The patch we want to cover on this target is a problem in charge. A helix and its neighbouring loops present several arginines, and acidic side chains sit close among them. A binder therefore has to place negative charge against the arginines and positive charge against the acids, without swapping the two, and still find enough nonpolar surface to pack on. The target is annotated as an enoyl-CoA hydratase from Psychrobacter, and the sequence may be only one domain of it. The binder is an antibody Fv.

Everything below is computed: a model supplies the structures and also the verdicts on binding, and no assay stands behind either.

Target sequence: MTYLAFYIAKQGKALDRIISMIDRSPYSHCELVIKNLGEQRYDCISSSHRDGGLRRKTIHMEPSHWVLIPVMCDIDYAVRWFNRRQNFKYDYLALIRTVIPGFYNPERRLFCSEACADMLELVDPASYGLRKLYKWALDNPAT

Starting Fv, VH then VL: VH: QVQLQESGPGLVAPSQSLSITCTVSGFSVSRADVNWVRQPPGKGLEWLGMIYASGSTAYNSALKSRLSISKDNSKSQVFLKMNSLHTDDTARYYCARDTRRGIGYWGQGTTLTVSS VL: DIVLTQSPASLSASVGETVTITCRASGNVYKLLAWYQQKQGKSPQLLVYYATNLIDGVPSRFSGSGSGTQYSLKINSLQPDDFGSYYCQHDQRLPLTFGGGTKLEIK

The two are predicted to dock like this:
Amino acid sequence: MTYLAFYIAKQGKALDRIISMIDRSPYSHCELVIKNLGEQRYDCISSSHRDGGLRRKTIHMEPSHWVLIPVMCDIDYAVRWFNRRQNFKYDYLALIRTVIPGFYNPERRLFCSEACADMLELVDPASYGLRKLYKWALDNPAT
Amino acid sequence: QVQLQESGPGLVAPSQSLSITCTVSGFSVSRADVNWVRQPPGKGLEWLGMIYASGSTAYNSALKSRLSISKDNSKSQVFLKMNSLHTDDTARYYCARDTRRGIGYWGQGTTLTVSS
Amino acid sequence: DIVLTQSPASLSASVGETVTITCRASGNVYKLLAWYQQKQGKSPQLLVYYATNLIDGVPSRFSGSGSGTQYSLKINSLQPDDFGSYYCQHDQRLPLTFGGGTKLEIK
Repeated sequence: MTYLAFYIAKQGKALDRIISMIDRSPYSHCELVIKNLGEQRYDCISSSHRDGGLRRKTIHMEPSHWVLIPVMCDIDYAVRWFNRRQNFKYDYLALIRTVIPGFYNPERRLFCSEACADMLELVDPASYGLRKLYKWALDNPAT
Repeated sequence: QVQLQESGPGLVAPSQSLSITCTVSGFSVSRADVNWVRQPPGKGLEWLGMIYASGSTAYNSALKSRLSISKDNSKSQVFLKMNSLHTDDTARYYCARDTRRGIGYWGQGTTLTVSS
Repeated sequence: DIVLTQSPASLSASVGETVTITCRASGNVYKLLAWYQQKQGKSPQLLVYYATNLIDGVPSRFSGSGSGTQYSLKINSLQPDDFGSYYCQHDQRLPLTFGGGTKLEIK
């Protein structure tokens, strides 16, 4: 089972609350979950400010801090997409593009929601902030 | 329908530079990754590098100092440039588009001969 | 870099025979391995992705298998159209690399 996992900004630090305010959603980060490892541990791909950019790692996801929504995902495509981009960096300015269309989009940099949207093969991944991606996940249930 | 077509000089002297143009149709180079691959006569395939939809590039480390890949989204063109040519660079050069499953669309290739 | 070693380098077979081509990787490629067919004078064509999945339109007499560092392409009941060269290619990391190829010729 694959998921989009959203981190609840109120459970985080000041940067999380700033991201939540700019994005106008309760979330500050997202992960594409490609495997459930049990015991609230998940194999995830995303671009993370704390990790300096795009990476794959195991995350322990406390239910009080994360919202997981099942999604349809071609896992093989997502892993191949990641393998080609392993040294891409975090895009601190990406949220501006969700509000001001056409704002500067730096090469080899990705925001978490943009990376997840691209791995899910959504059209115009750069247009996806956390709010838009969350709504898409609710509107496109994995069944 | 997706198509890629390479065009290049055919014959080039050693130490000169190569420029090959890949003209595409049926997809946008702003939304797809494009690879460059070569094949010396009677030999196998060698990946040279790629350009991402975003415009970023990656190169085969063995050739990186001599290669440059770029594109012009408005002209639907991808460019391969290679400096300091050797006779060993004689090969058929392909541009090829990635799909979700692999390198699924290939041009017909253009032959480069490096000879005095 | 991950090196892919194919064997055999060339193979002669008759129509109706079954052949197997192998590809060994110098490191685990986690089934991120593709097979291409190249007929004389033509561009490569993708046949198999993710080690085992056939591209739409590829005859079911082709099958891919393997995991880890060892992979195979099997062609049952060879047809005249199957003769040509075959290449494996991995997508585990950059640079992408191809195997040395296997030339399949009519006996």

Residues are numbered sequentially along each chain, not by an antibody scheme. On the target, the arginines are R80, R84, R85 and R108, and the acids are D74, D76, E107 and E121. Y77, V79 and F88 offer less polar surface. The starting design is the first lead.

## VH S30N/S54D/D98S with VL D91H

With S30N/S54D/D98S in VH and D91H in VL, predicted binding falls far below the current lead, which stays. In the lead, VH D98 (CDR-H3) and VL D91 (CDR-L3) both form salt bridges with target R80 and R84, while S30 has no steady contact and S54 only grazes E107. The variant yields no reliable modelled complex, so its new contacts can't be read. Losing two carboxylates opposite two arginines is a plausible cause, but the four mutations aren't separated.

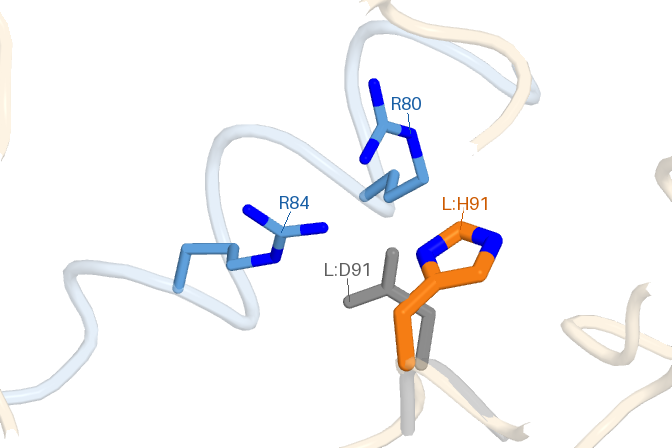
VL D91H near target R80 and R84, laid onto the earlier design's pose, with the old side chain gray, the new one orange and the target's residues blue. Only one of the repeated predictions is pictured each time, with dashes for its possible hydrogen bonds; only those that persist from model to model count as bonds in the text.

## VH D33K/S54L

D33K/S54L was evaluated for its effect on binding to the target, and the predicted call is strongly unfavorable; the lead is unchanged. VH D33, in CDR-H1, makes a salt bridge with target R85, and S54, in CDR-H2, makes only slight contact with E107. Again the model settles on no dependable arrangement. Lysine would put positive charge where the lead has negative charge facing an arginine, which probably hurts, though the share due to S54L is unknown.

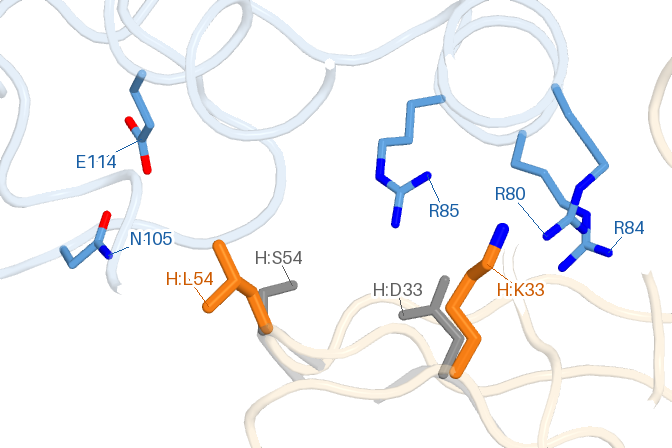
VH D33K and S54L, laid onto the earlier design's pose, with target R80, R84, R85, N105 and E114.

## VH S56G/T57K/D98R/R100N

Consider S56G/T57K/D98R/R100N, which is predicted to worsen binding severely, so the lead stands. In the lead, S56 lightly touches target E107 and R108, and the backbone of T57 hydrogen-bonds to R108. In CDR-H3, D98 pairs with R80 and R84, while R100 pairs with D74 and E121 and packs on Y77. No trustworthy pose emerges for the variant. D98R reverses a charge facing arginines and R100N removes one facing acids, so a charge mismatch is likely, but no single mutation can be blamed.

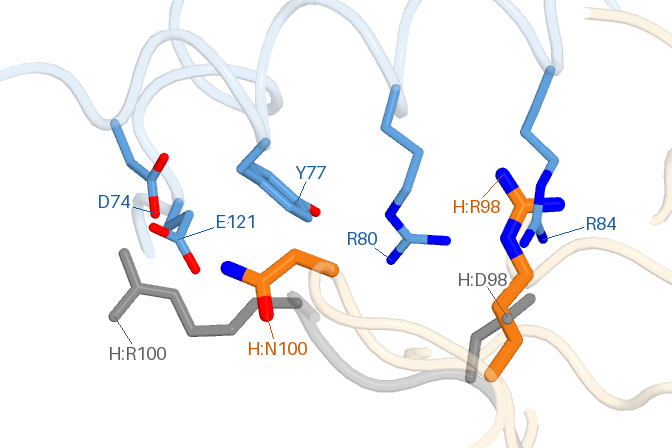
VH D98R and R100N, laid onto the earlier design's pose, with target D74, Y77, R80, R84 and E121.

## VL D91G

Variant D91G, with predicted target affinity set against the current lead: much lower. The lead is kept. This is a single mutation in CDR-L3, so the effect belongs to position 91. There D91 packs on target R80, forms salt bridges with R80 and R84, and hydrogen-bonds to N83 through its backbone. With glycine, the modelled interface is no longer defined with any confidence. Glycine has no side chain to carry charge, and the missing carboxylate is the likeliest reason.

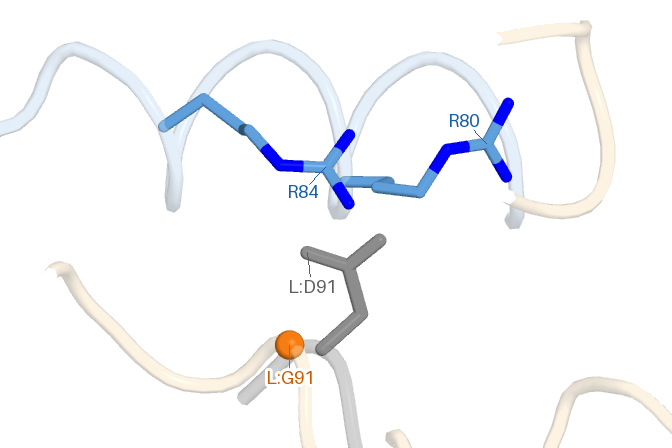
VL D91G beside target R80 and R84.

## VH D33E

With D33E in place, predicted binding stays level with the current lead, and D33 is retained for now. The aspartate in CDR-H1 pairs with target R85; the glutamate pairs with both R84 and R85. Keeping the negative charge probably preserves what matters here, and the extra salt bridge brings no visible gain.

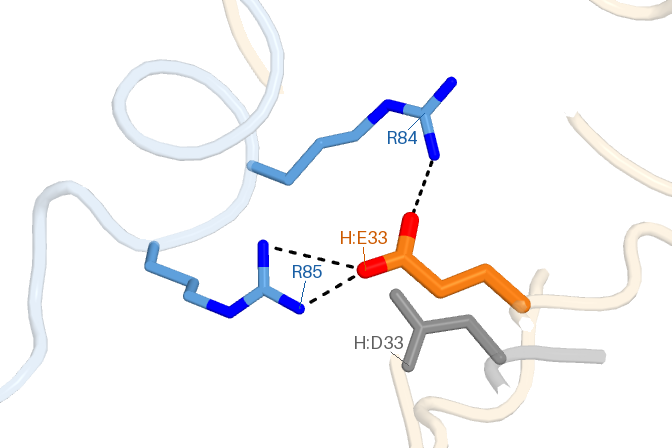
VH D33E beside target R84 and R85.

## VH S56Q

S56Q was evaluated for its effect on binding to the target, and the predicted call is neutral, so the mutation isn't carried forward. S56, in CDR-H2, has only passing contact with target E107 and R108. Q56 packs on F88 and E107, and its side chain hydrogen-bonds to the backbone of E107. Across the interface, the side chain of VL Y50 also gains a hydrogen bond to the backbone of Y77. The contacts look richer, and they don't explain why the prediction fails to move.

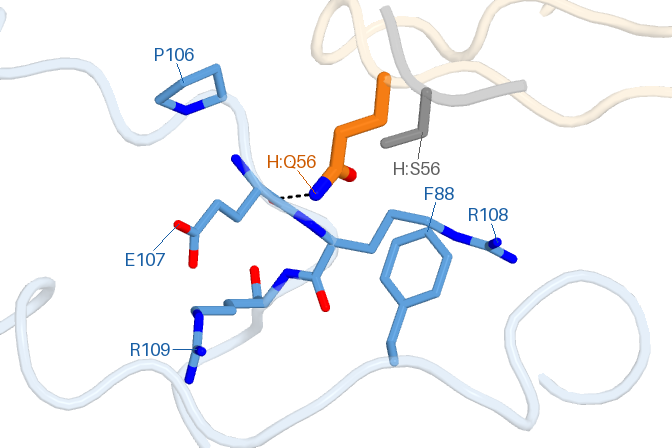
VH S56Q with target F88, P106, E107, R108 and R109.

## VL L32W

Consider L32W, which is predicted to improve binding; it becomes the current lead. L32, in CDR-L1, only brushes target V79 and N83, whereas W32 packs on V79 and R80. There is a cost nearby: VL Y50 no longer packs on D76, D91 loses its packing on R80 but keeps its salt bridges, and Q92 loses a backbone hydrogen bond to N83. The broad aromatic surface of tryptophan seems to repay those losses.

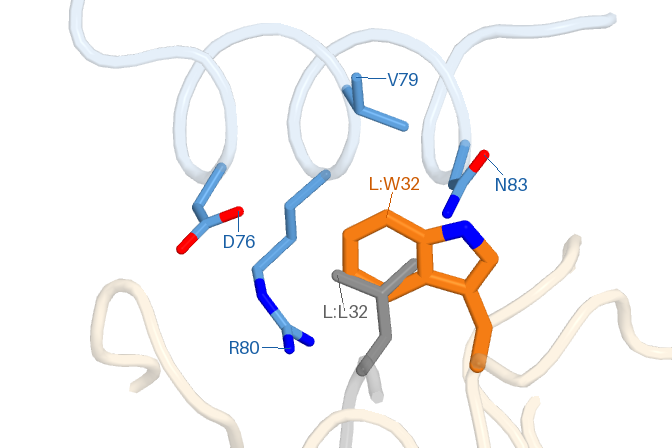
VL L32W with target D76, V79, R80 and N83.

## VH R100W/R101Q/G102A with VL L96E

Variant R100W/R101Q/G102A in VH plus L96E in VL, with predicted target affinity set against the current lead: much lower. The W32 design remains the lead. In it, VH R100 forms salt bridges with target D74 and E121 and packs on D74 and Y77; R101 and G102 lightly touch R80; VL L96 packs on R84. The variant's pose is too uncertain to interpret. Tryptophan can't replace arginine's charge opposite the acids, which may contribute, but the mutations are confounded.

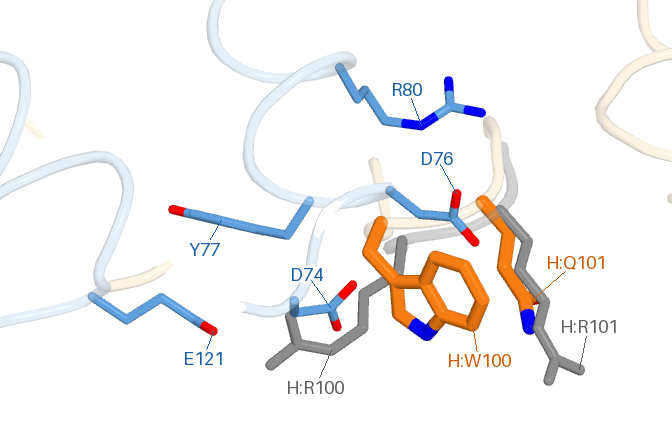
VH R100W and R101Q, laid onto the earlier design's pose, with target D74, D76, Y77, R80 and E121.

## VL D91E

With D91E in place, predicted binding stays level, and the lead keeps D91. Both residues form salt bridges with target R80 and R84, and both hydrogen-bond to N83 through the backbone. The longer acid preserves the charge and every listed contact, which fits the flat result.

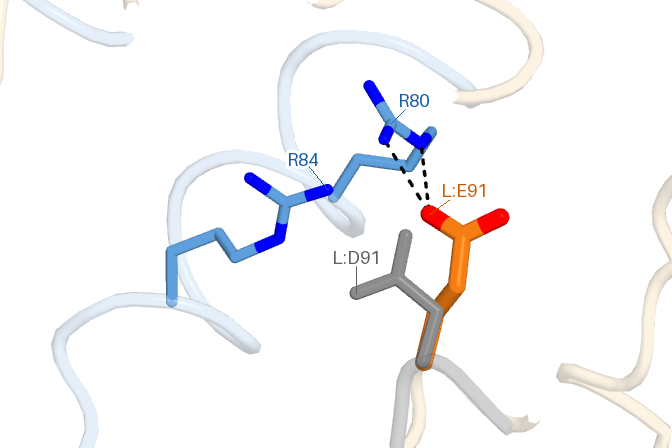
VL D91E beside target R80 and R84.

## VH D33G

D33G was evaluated for its effect on binding to the target, and the predicted call is unfavorable; the lead is unchanged. The salt bridge from D33 to target R85 disappears, and G33 makes no steady contact. VL W32 gains packing on D76, while VH R100 loses its packing on D74. The absence of a negative charge facing R85 is the simplest explanation.

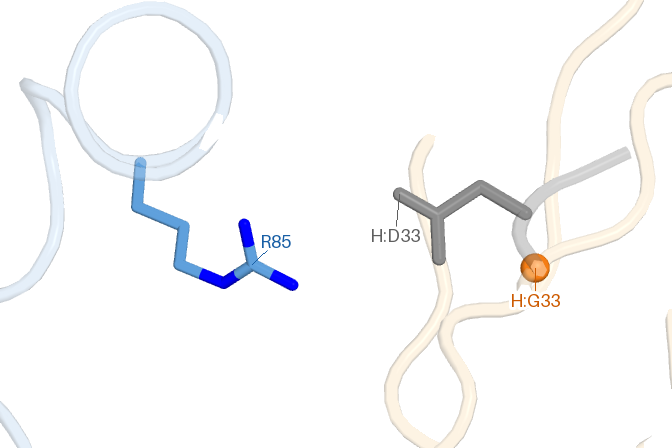
VH D33G near target R85.

## VL D91Y

Consider D91Y, which is predicted to worsen binding, leaving the lead as it is. Y91 packs on target R80 and keeps the backbone hydrogen bond to N83, but the salt bridges with R80 and R84 are gone. Elsewhere in VH, D98 gains packing on R80 and R101 gains salt bridges with D74 and D76, while R100 loses packing on D74. Aromatic packing apparently doesn't make up for the lost carboxylate.

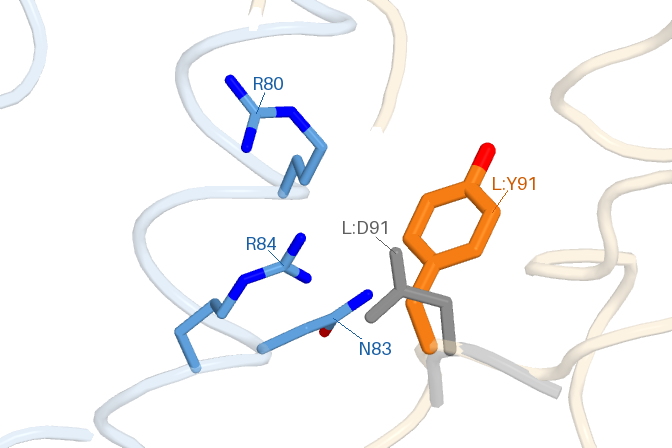
VL D91Y with target R80, N83 and R84.

## VH D33E/G102N

Variant D33E/G102N, with predicted target affinity set against the current lead: higher. Both mutations are carried forward. E33 keeps the salt bridge with target R85. In CDR-H3, G102 only grazes R80, whereas N102 hydrogen-bonds to it through its backbone, and neighbouring R101 gains a salt bridge with D74. Since D33E alone was neutral in the starting design, G102N is the likelier contributor, though it hasn't been tested by itself.

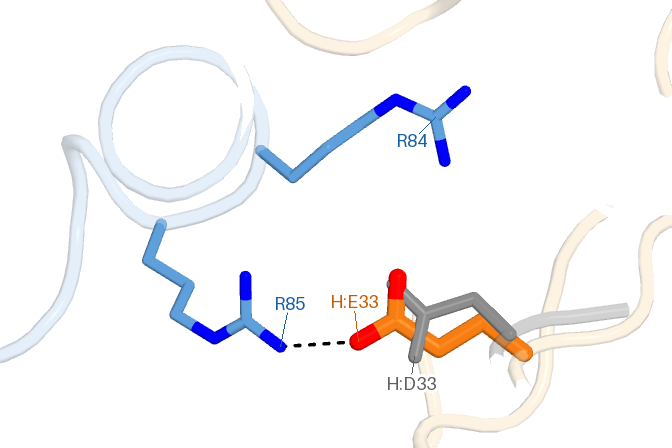
VH D33E beside target R84 and R85.

## VH D98Y/T99D/I103Y with VL W32H

With D98Y/T99D/I103Y in VH and W32H in VL, predicted binding falls sharply, and the lead holds. Y98 packs on target R80 and R84 but loses both salt bridges. D99 loses the backbone hydrogen bond to R80, and Y103 makes only slight contact with R84. H32 hydrogen-bonds to N83 in place of tryptophan's packing on D76, V79 and R80. VH E33 gains a salt bridge with R84, but N102 loses its backbone hydrogen bond to R80 and VL L96 its packing on R84. Lost charge and lost aromatic surface may both matter; their shares can't be separated.

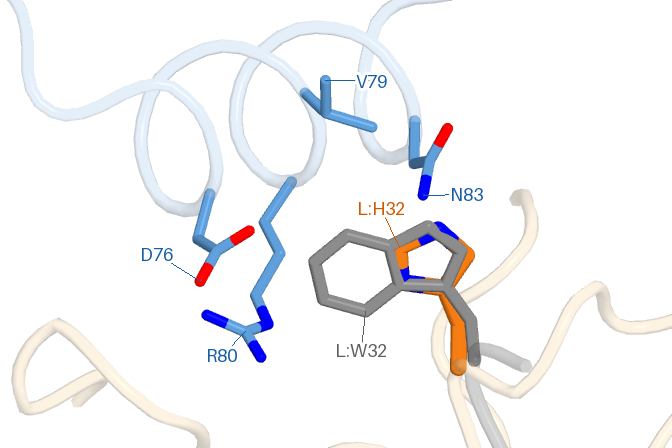
VL W32H with target D76, V79, R80 and N83.

## VH A53S/R101I with VL Y50I/D91E

A53S/R101I in VH with Y50I/D91E in VL was evaluated for its effect on binding to the target, and the predicted call is favorable. All four mutations enter the lead. R101 gives up its salt bridge with target D74, and I101 packs on D76. VL Y50, without steady contact in the previous lead, becomes I50, which also packs on D76. E91 retains the contacts of D91, position 53 touches nothing steadily either way, and VH D98 gains packing on R80. The added nonpolar packing may help, but the variant doesn't show which mutation is responsible.

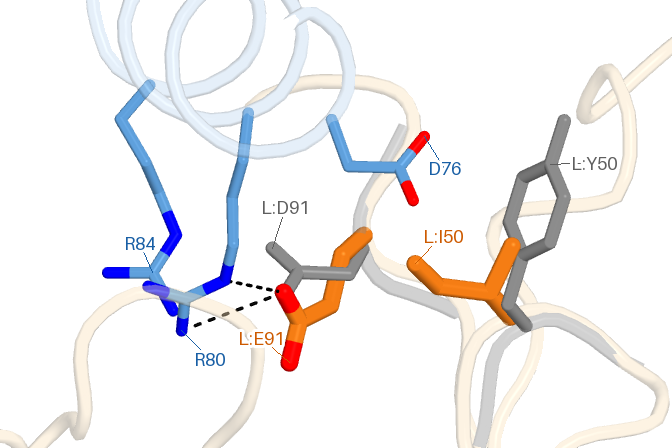
VL Y50I and D91E with target D76, R80 and R84.

## VH T99S/R100P

Consider T99S/R100P, which is predicted to worsen binding, so the lead is kept. S99 preserves the backbone hydrogen bond to target R80. P100 only skims Y77 and R80, where R100 had salt bridges with D74 and E121 and packed on Y77. I101 gains a backbone hydrogen bond to R80, N102 loses its own, and Y52 no longer packs on R84. Proline's lack of charge opposite the two acids is a reasonable suspect, with T99S not excluded.

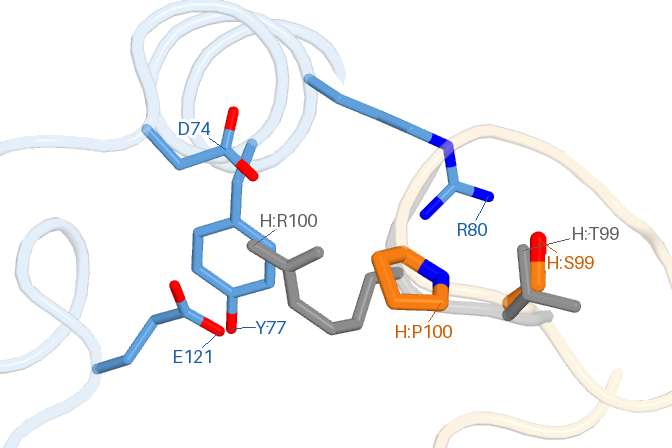
VH T99S and R100P with target D74, Y77, R80 and E121.

## What this target wants from a binder

The best design overall is the lead carrying A53S/R101I and Y50I/D91E on top of the earlier gains. It is predicted to bind far better than the starting Fv.

Final Fv, VH then VL: VH: QVQLQESGPGLVAPSQSLSITCTVSGFSVSRAEVNWVRQPPGKGLEWLGMIYSSGSTAYNSALKSRLSISKDNSKSQVFLKMNSLHTDDTARYYCARDTRINIGYWGQGTTLTVSS VL: DIVLTQSPASLSASVGETVTITCRASGNVYKWLAWYQQKQGKSPQLLVYIATNLIDGVPSRFSGSGSGTQYSLKINSLQPDDFGSYYCQHEQRLPLTFGGGTKLEIK

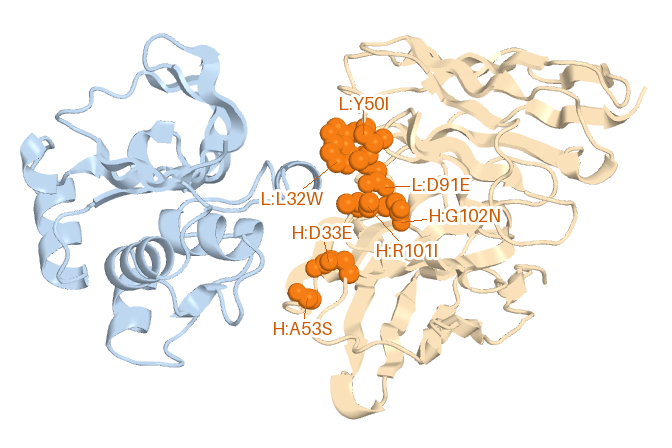
The whole final complex, with the target pale blue, the binder pale orange and the side chains that differ from the start as orange spheres.

The predictions favor acids facing the target's arginines. VL position 91 is the clearest case: aspartate and glutamate are interchangeable there, while tyrosine is worse and glycine much worse. VH position 33 also accepts either acid, and glycine costs binding; lysine appears only in a paired variant that fares badly. VH D98 is best kept, since serine, arginine and tyrosine all occur in variants with large losses, though always beside other mutations.

Facing D74 and E121, the predictions favor arginine at VH 100. Asparagine, tryptophan and proline all accompany losses, again never alone. At VL 32 they favor a large aromatic: tryptophan improves on leucine by itself, and histidine appears only within a poor combination. Isoleucine at VH 101 and VL 50, packing on D76, and asparagine at VH 102 belong to improved variants but remain unproven individually. VH 56 looks tolerant, since glutamine there changes nothing.

The main thing to avoid is removing or reversing charge where the binder already faces its opposite. Nor should extra contacts be taken as a promise of tighter binding, because S56Q adds several with no predicted benefit.